The starting design was a 120-residue nanobody (VHH) directed at the uncharacterized protein aq_1241 from Aquifex aeolicus. All structures and binding outcomes described here were predicted from modeled complexes, not measured.

Target sequence: MKWIFLLLSLLIYSCQELPKKYQTPEGKKILEKYKKQYVKGVVILDDKLKEKIPKGERYLIIAVMKEGSSRPVAVLRVKNPDFPYRFKITGKHKIVPEDFIEGKLMLTARISKEPTAGFKRGDLYGFAQAQAGDEDVKILINQVFEEKEK

Starting nanobody: EVQLVESGGGVVQPGGSLRLSCAASGFNIRIYFMYWYRQAAGIERELIARINMFGTAYYVDSVKGRFTISRDNSENTMYLQMNSLRAEDTGLYYCAKSKDPLFADPPDIWGQGTLVTVSS

Predicted starting complex, target first:
């Protein structure tokens, strides 16, 4: 752990200068990605689904997929949401901190009785395509998830 | 009921082409990873191609450049275009879906399979 303290002291000492890795053209591209590591929008519930919202405690789960990933890169969970729901997803919502919210995205919004990652029977959902840095994404929840018993 | 039904298999000469279809019902393929597997006689099923929600495909080396996986979300159907077929491509071809939406999980639902025979 000694070299961890050394790294922290170097960062504090040089806080006004960019680290070496960000001073190259490649490093400047990384910094630009950090600035656009967000997506904003609104989740709209289709009127036809209003009576299918779970009674009692419920969650809105917004998952972000990026092109080429095998799982979501970021997740926002909201307890007892009101609709339309305005959201902002940033680097705080990343599942793996070293990953990026970047490029082409697919956002899914899901209303569930449980805050878990898995879709459950009766969950309401919708999706939209977006780009990292988009501020007006509209996600229409207009589908009911059906699972097969047995 | 969640179902997958393959079609388009048949007998073809080496160097020939076939197009397989995988019709899905009871679920929306748009939010799942979709797969093609094949099974030669006496061998376990092997993954040959995968396609995600963006249409991005993965292929094993043995079919790369010869096979093309695609999806038509409006028809809820996945395809496998097979070109430059070889004798070793003979086998039963299955489509499958990932267990959970948004995750490249092992398959939980399979089609019945469609037979491809490549013979001179």
């Amino acid at each position: 752990m000694k070299w961890i303290f050394l790294l922290l002291s170097l960062l504090i000492y040089s806080c006004q200068e960019l680290p070496k890795k960000y001073q190259t053209p490649e490093g400047k591209k990384i910094l630009e990605k950090y600035k656009k590591q967000y997506v904003k929008g609104v989740v709209i519930l289709d009127d036809k689904l209003k009576e299918k919202i779970p009674k009692g405690e419920r969650y809105l789960i917004i998952a972000v997929m990026k092109e080429g990933s095998s799982r979501p890169v970021a997740v926002l969970r909201v307890k007892n949401p009101d609709f339309p729901y305005r959201f902002k997803i940033t680097g705080k919502h990343k599942i793996v901190p070293e990953d990026f919210i970047e490029g082409k995205l697919m956002l899914t919004a899901r209303i569930s009785k449980e805050p878990t990652a898995g879709f459950k029977r009766g969950d309401l959902y919708g999706f939209a395509q977006a780009q990292a840095g988009d501020e007006d994404v509209k996600i229409l929840i207009n589908q009911v998830f059906e699972e097969k018993e047995k | 009921e969640v179902q997958l039904v393959e079609s388009g298999g048949g007998v073809v000469q080496p160097g020939g082409s076939l197009r397989l279809s995988c019709a899905a019902s009871g679920f929306n393929i748009r939010i799942y990873f979709m797969y093609w597997y094949r099974q030669a006689a006496g061998i376990e099923r092997e993954l040959i191609a995968r396609i995600n929600m963006f249409g991005t495909a993965y292929y094993v080396d043995s079919v790369k450049g010869r096979f093309t996986i695609s999806r038509d979300n409006s028809e809820n159907t996945m395809y496998l275009q097979m070109n430059s077929l070889r004798a070793e491509d003979t086998g039963l071809y299955y489509c499958a879906k990932s267990k959970d939406p948004l995750f490249a999980d092992p398959p939980d639902i399979w089609g019945q399979g469609t037979l491809v025979t490549v013979s001179s």

Residues are numbered sequentially along each chain, not by an antibody scheme, and belong to the nanobody unless assigned to the target.

All three CDR loops lay against the target's strands and adjoining loops. In CDR1, Asn28 hydrogen-bonded to target Gln143, Arg30 and Ile31 met target Phe127, and Phe33 rested on target Met65. That methionine was also flanked by Met53 and Phe54 of CDR2 and Leu102 of CDR3. Elsewhere in CDR3, Pro101 touched target Phe119 and Phe145, while Phe103 and Ala104 followed the target loop from Ser70 to Pro72. Each variant was built on, and compared with, the best design so far, called the incumbent.

## Variant 1: Ile31Tyr

Ile31 in CDR1 sat against target Tyr125 and Phe127. The prediction was that, if Ile31Tyr went ahead, the incumbent would be much the better binder. The variant could not be placed reliably on the target. A bulky phenol may suit this aromatic patch less well than a compact aliphatic side chain.

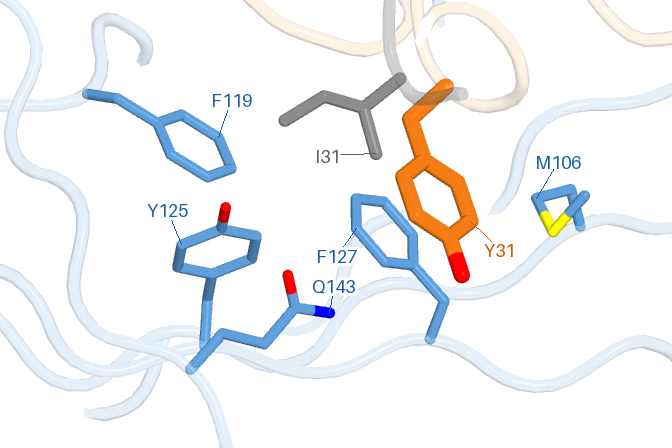
Ile31Tyr, with the old side chain in gray, the new one in orange, and target Met106, Phe119, Tyr125, Phe127 and Gln143 in blue. Each close-up shows one of several predicted models, with close polar atoms joined by dashes; the text follows the consensus of the predictions, so the two can differ.

## Variant 2: Leu102His

Leu102 in CDR3 nestled among target Met65, Pro72 and Thr108. Comparing Leu102His with the incumbent gave the incumbent a large advantage in predicted binding. No dependable binding geometry emerged, plausibly because a polar imidazole matches this mostly nonpolar site poorly.

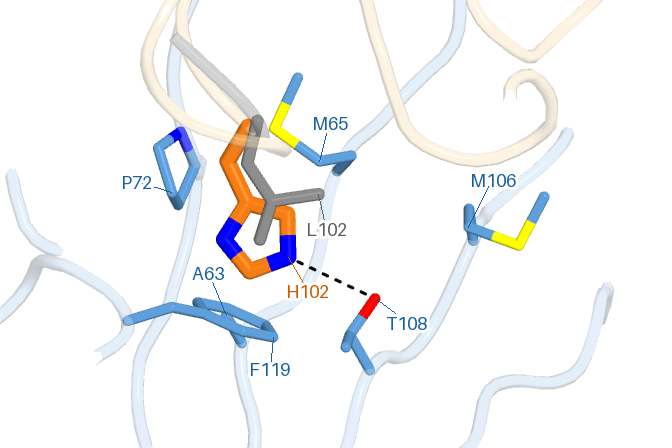
Leu102His beside target Met65, Pro72 and Thr108.

## Variant 3: Tyr32Trp

Tyr32 in CDR1 only grazed target Phe145. In the computational screen, Tyr32Trp was predicted to leave binding about unchanged, and it was not kept. The indole reached target Phe119, Tyr125 and Phe145, but Phe33 lost target Met65 and Ser70, so gains and losses may have canceled.

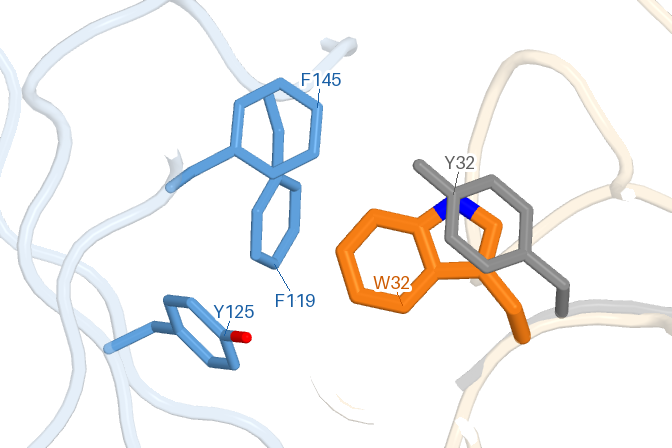
Tyr32Trp with target Phe119, Tyr125 and Phe145.

## Variant 4: Leu102Val

Leu102Val shortened the side chain that touched target Met65, Pro72 and Thr108. Placed in the incumbent, it seemed unfavorable to modeled binding. The complex was too uncertain to assign contacts. Since valine is also nonpolar, leucine's reach and shape probably mattered too.

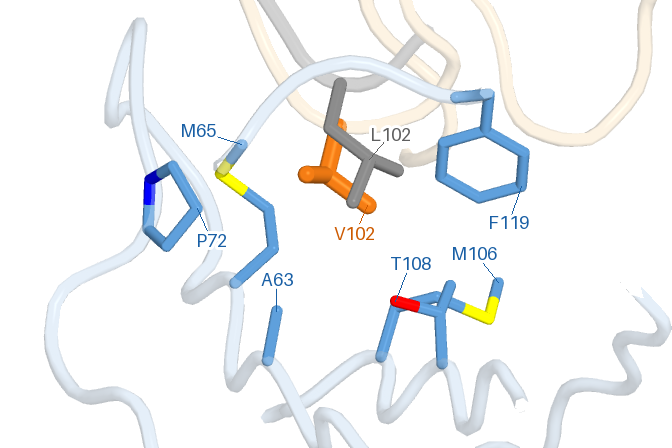
Leu102Val near target Ala63, Met65, Pro72 and Thr108.

## Variant 5: Lys99Arg + Asp100Asn

Neither Lys99 nor Asp100 in CDR3 had a consistent target partner. By the calculations, Lys99Arg + Asp100Asn appeared to boost binding, and the variant became the incumbent. Arg99 merely brushed target Lys150 and Asn100 found no stable partner, so the contacts did not explain the gain.

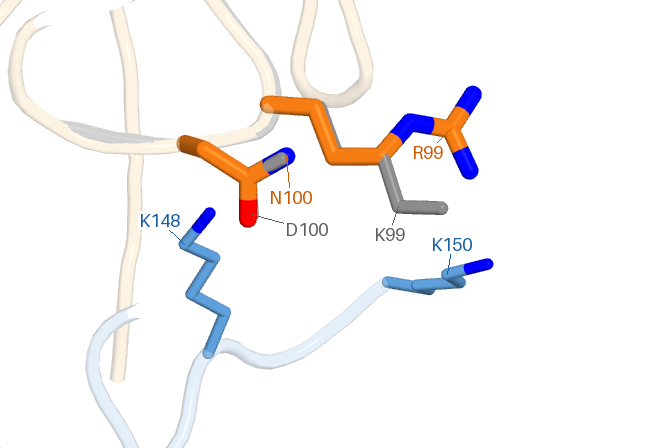
Lys99Arg + Asp100Asn with target Lys148 and Lys150.

## Variant 6: Arg99Asp + Asn100Glu

Arg99Asp + Asn100Glu made the same pair acidic, where the only contact had been Arg99 brushing target Lys150. Were these swaps adopted, the incumbent was expected to remain the better binder. Yet Asp99 formed a salt bridge and a backbone hydrogen bond with target Lys150, and Glu100 skimmed target Gly118 and Phe119. Lys97 now lay near the same target lysine, and that repulsion may have contributed to the loss.

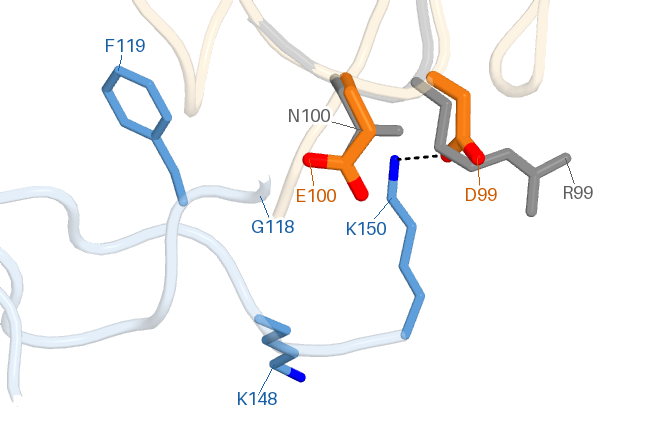
Arg99Asp + Asn100Glu with target Gly118, Phe119, Lys148 and Lys150.

## Variant 7: Phe33Thr

Phe33 in CDR1 covered target Met65 and Ser70. Between Phe33Thr and the incumbent, predicted binding strongly favored the incumbent. Threonine made no lasting contact, and Met53 slipped off target Met65 and Met106, suggesting that the ring had also supported CDR2 packing.

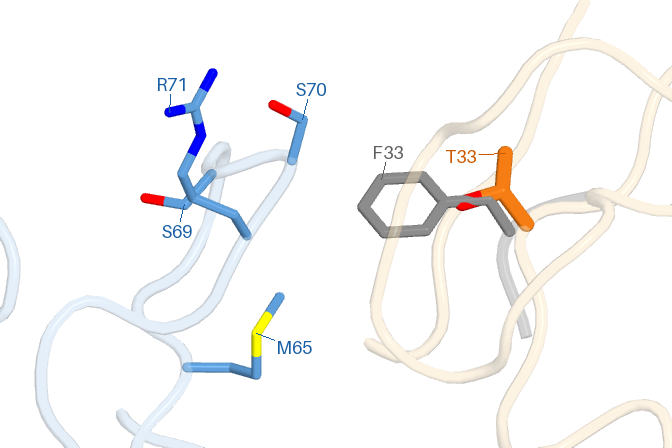
Phe33Thr beside target Met65, Ser69, Ser70 and Arg71.

## Variant 8: Ile29Leu + Arg30Gln + Met53Val

In CDR1, Ile29 had no regular partner and Arg30 lay on target Phe127, while Met53 in CDR2 touched target Met65 and Met106. The screen predicted that Ile29Leu + Arg30Gln + Met53Val would weaken binding. Leu29 stayed unengaged and Gln30 kept target Phe127, but Val53 scarcely reached the methionines, and Asn28 lost its hydrogen bond to target Gln143. Reduced packing at position 53 was a plausible cause, though no swap was isolated.

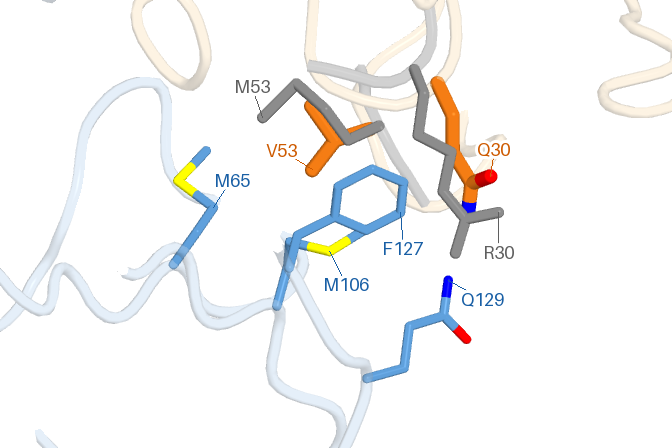
Arg30Gln and Met53Val with target Met65, Met106, Phe127 and Gln129.

## Variant 9: Arg30Gln + Arg99Lys + Asn100Asp

These swaps replaced Arg30, which rested on target Phe127, and returned the largely unengaged positions 99 and 100 to their starting residues. In the incumbent, they seemed unfavorable to computed binding. Gln30 retained its contact, Lys99 and Asp100 had no steady partners, and Phe33 and Met53 lost target Met65 and Met106, respectively. Undoing variant 5 could account for the decline, leaving the effect of Arg30Gln uncertain.

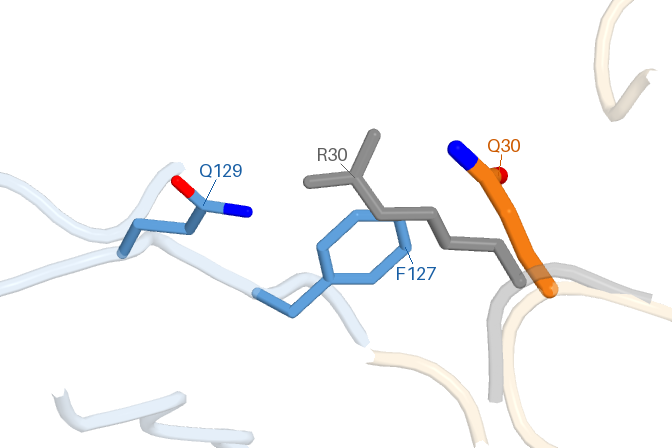
Arg30Gln beside target Phe127 and Gln129.

## Variant 10: Arg30Ser + Phe54Trp + Lys97Glu

Phe54 in CDR2 lay across target Met65 to Glu67 and Lys104 to Met106. Arg30 touched target Phe127, and Lys97 in CDR3 had no consistent partner. According to the modeling, Arg30Ser + Phe54Trp + Lys97Glu appeared to compromise binding severely. No trustworthy complex resulted. Tryptophan may have crowded its site, but either accompanying swap could also have been responsible.

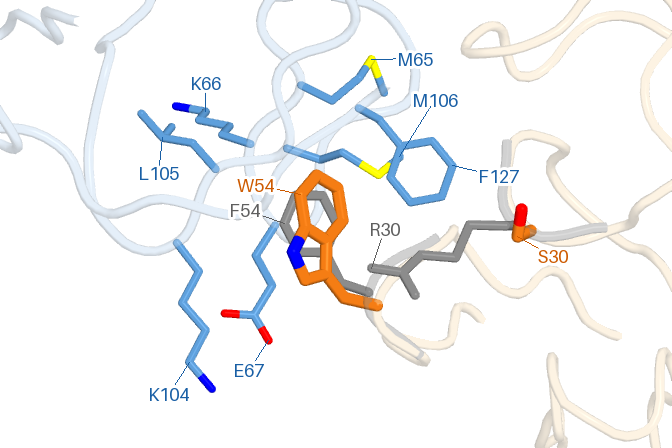
Phe54Trp and Arg30Ser with target Met65 to Glu67, Lys104 to Met106, and Phe127.

## Variant 11: Ser98Pro

Ser98, early in CDR3, made no persistent target contact. If Ser98Pro went ahead, the incumbent was predicted to be outperformed, so the swap was carried forward. Proline did not engage the target either. It may have acted indirectly, restricting the backbone to a suitable loop shape.

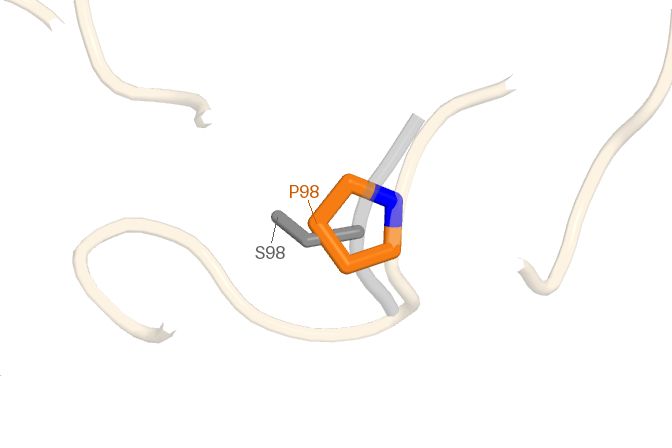
Ser98Pro, with no target residue close enough to be drawn.

## Variant 12: Phe103Tyr

Phe103 in CDR3 leaned on target Arg71, Pro72 and Ala117. Phe103Tyr against the incumbent was roughly a tie in predicted binding, and the incumbent stayed. Tyrosine kept target Arg71 and Pro72 but not Ala117, suggesting that the ring did most of the work.

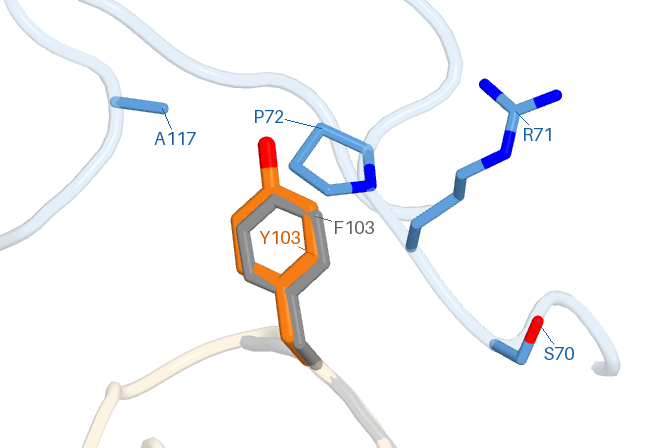
Phe103Tyr beside target Arg71, Pro72 and Ala117.

## Variant 13: Phe54Ile + Arg99Ser

Phe54 bridged the target segments around Met65 and Met106, while Arg99 now lightly touched target Glu147 and Lys150. In the screen, Phe54Ile + Arg99Ser was predicted to weaken binding greatly. Ile54 reached the same residues as the ring, and Ser99 made a backbone hydrogen bond with target Lys148, but Val2, Phe27 and Tyr32 lost target Glu147. A poorer fit without the flat ring, this rearrangement, or both may have been responsible.

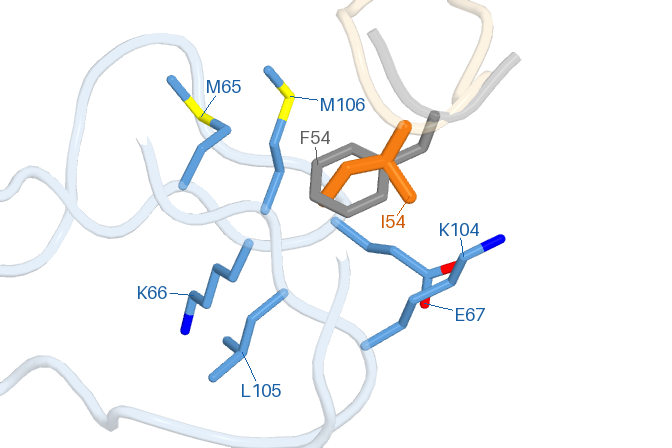
Phe54Ile with target Met65 to Glu67 and Lys104 to Met106.

## Variant 14: Phe54Tyr + Arg99Tyr + Ala104Asp

Phe54 and Arg99, with the same partners as before, were changed alongside Ala104 in CDR3, which held target Ser70 by packing and a backbone-to-backbone hydrogen bond. Placed in the incumbent, the swaps seemed highly unfavorable to modeled binding. Tyr54 hydrogen-bonded to the backbone of target Met65 and Met106 instead of packing against them, Tyr99 met target Phe145, and Asp104 preserved alanine's contacts. A hydroxyl in a nonpolar site may have been costly, although its effect was not isolated.

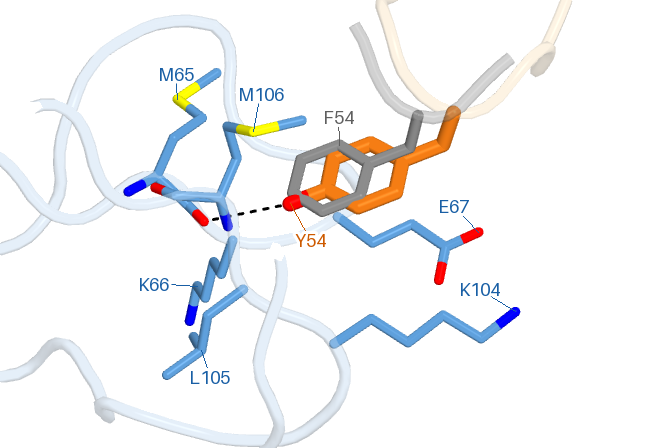
Phe54Tyr near target Met65, Lys66, Glu67, Lys104 and Met106.

## Variant 15: Phe103Tyr + Ala104Asp + Asp108Ser

In CDR3, Phe103 touched target Arg71, Pro72 and Ala117, Ala104 held target Ser70, and Asp108 grazed target Lys150. By the calculations, Phe103Tyr + Ala104Asp + Asp108Ser appeared to boost binding greatly, and all three swaps entered the incumbent.

Ser108 gained a hydrogen bond to target Glu147 and a backbone hydrogen bond with target Lys150. Tyr103 kept target Arg71 and Pro72, and Asp104 kept target Ser70. Because Phe103Tyr alone had been about neutral, the gain probably involved the other swaps. Replacing an acid with a hydrogen-bond donor near a target glutamate offered one explanation, but Asp108Ser was not tested alone.

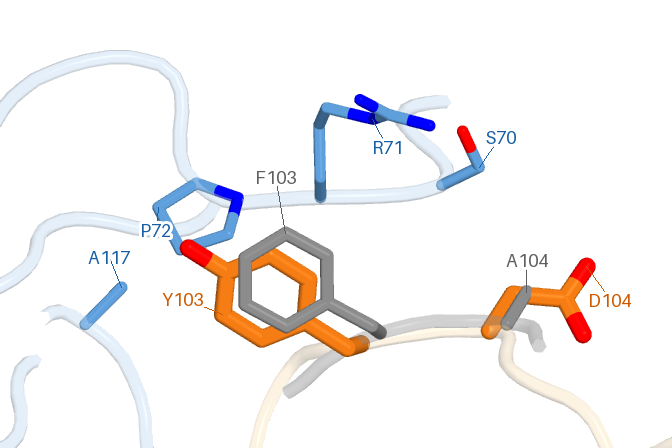
Phe103Tyr and Ala104Asp with target Ser70, Arg71, Pro72 and Ala117.

## Variant 16: Phe54Val

Phe54 still spanned target Met65 to Glu67 and Lys104 to Met106. If Phe54Val were adopted, the incumbent was expected to be by far the better binder. Valine no longer reached target Leu105 or Met106, and Phe33 lost target Met65. This single swap suggested that the site needed a side chain large enough to fill it.

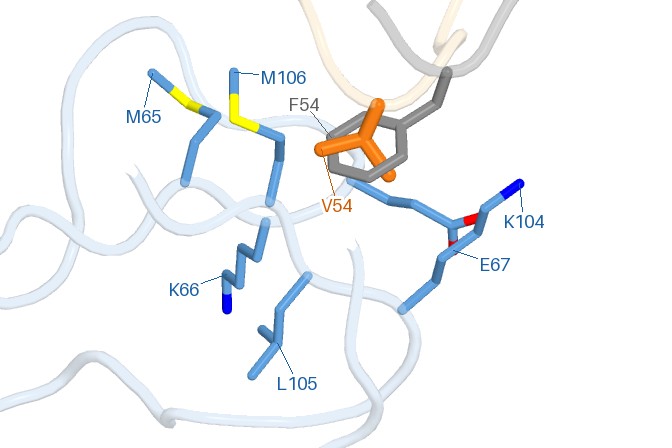
Phe54Val with target Met65 to Glu67 and Lys104 to Met106.

## Variant 17: Ile31Tyr

Ile31 now contacted target Met106 as well as Tyr125 and Phe127. With Ile31Tyr set against this incumbent, the advantage in predicted binding went to the incumbent. Tyrosine kept target Met106 and Phe127 but lost Tyr125, while Asn28 and Arg30 came away from target Phe127. The penalty was smaller than in variant 1, but again consistent with excess bulk.

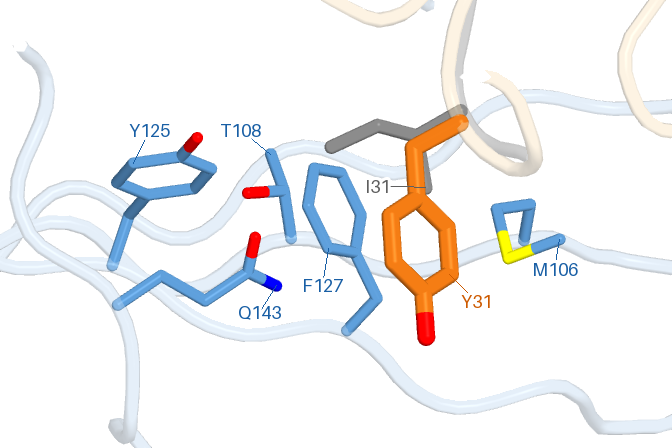
Ile31Tyr beside target Met106, Tyr125 and Phe127.

## The final design

The best design overall was variant 15, carrying Ser98Pro + Lys99Arg + Asp100Asn + Phe103Tyr + Ala104Asp + Asp108Ser, all in CDR3. It was predicted to bind far better than the start, with a confidently modeled interface.

Final nanobody: EVQLVESGGGVVQPGGSLRLSCAASGFNIRIYFMYWYRQAAGIERELIARINMFGTAYYVDSVKGRFTISRDNSENTMYLQMNSLRAEDTGLYYCAKPRNPLYDDPPSIWGQGTLVTVSS

Some initially unengaged positions had by then acquired partners. Arg99 formed salt bridges with target Glu147 and Glu149, Lys97 paired with target Glu147, and Asn100 hydrogen-bonded to the backbone of target Phe119.

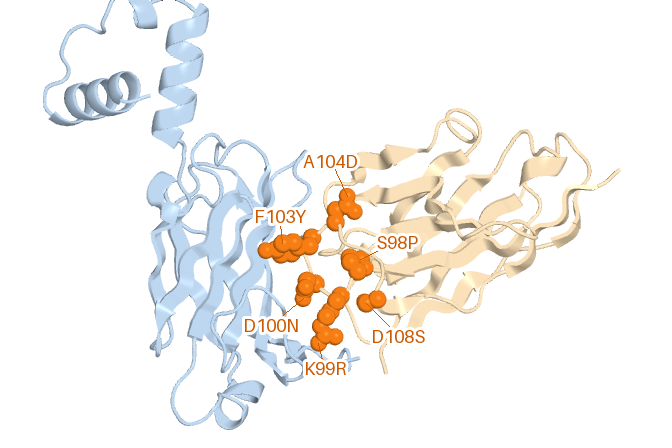
The final complex, with the target in pale blue, the nanobody in pale orange and side chains that differ from the start as orange spheres.

## What the predictions favored

The predictions favored a closely fitted nonpolar core around target Met65 and Met106, with phenylalanine at nanobody positions 33 and 54, leucine at 102 and probably methionine at 53. Beside it, compact Ile31 suited target Tyr125 and Phe127. Position 103 accepted phenylalanine or tyrosine against target Arg71 and Pro72, and position 104 kept its backbone bond to target Ser70 as either alanine or aspartate. The favored CDR3 combined Pro98 with basic or neutral hydrogen-bonding side chains at 99, 100 and 108, facing target Phe119 and the charged C-terminal tail.

The predictions argued against shrinking residues 33, 54 or 102, and against tyrosine at 31 or histidine at 102. Every variant that replaced Phe54 fared far worse, though most carried other swaps. An acidic pair at 99 and 100 was also disfavored, even with a new salt bridge to the target.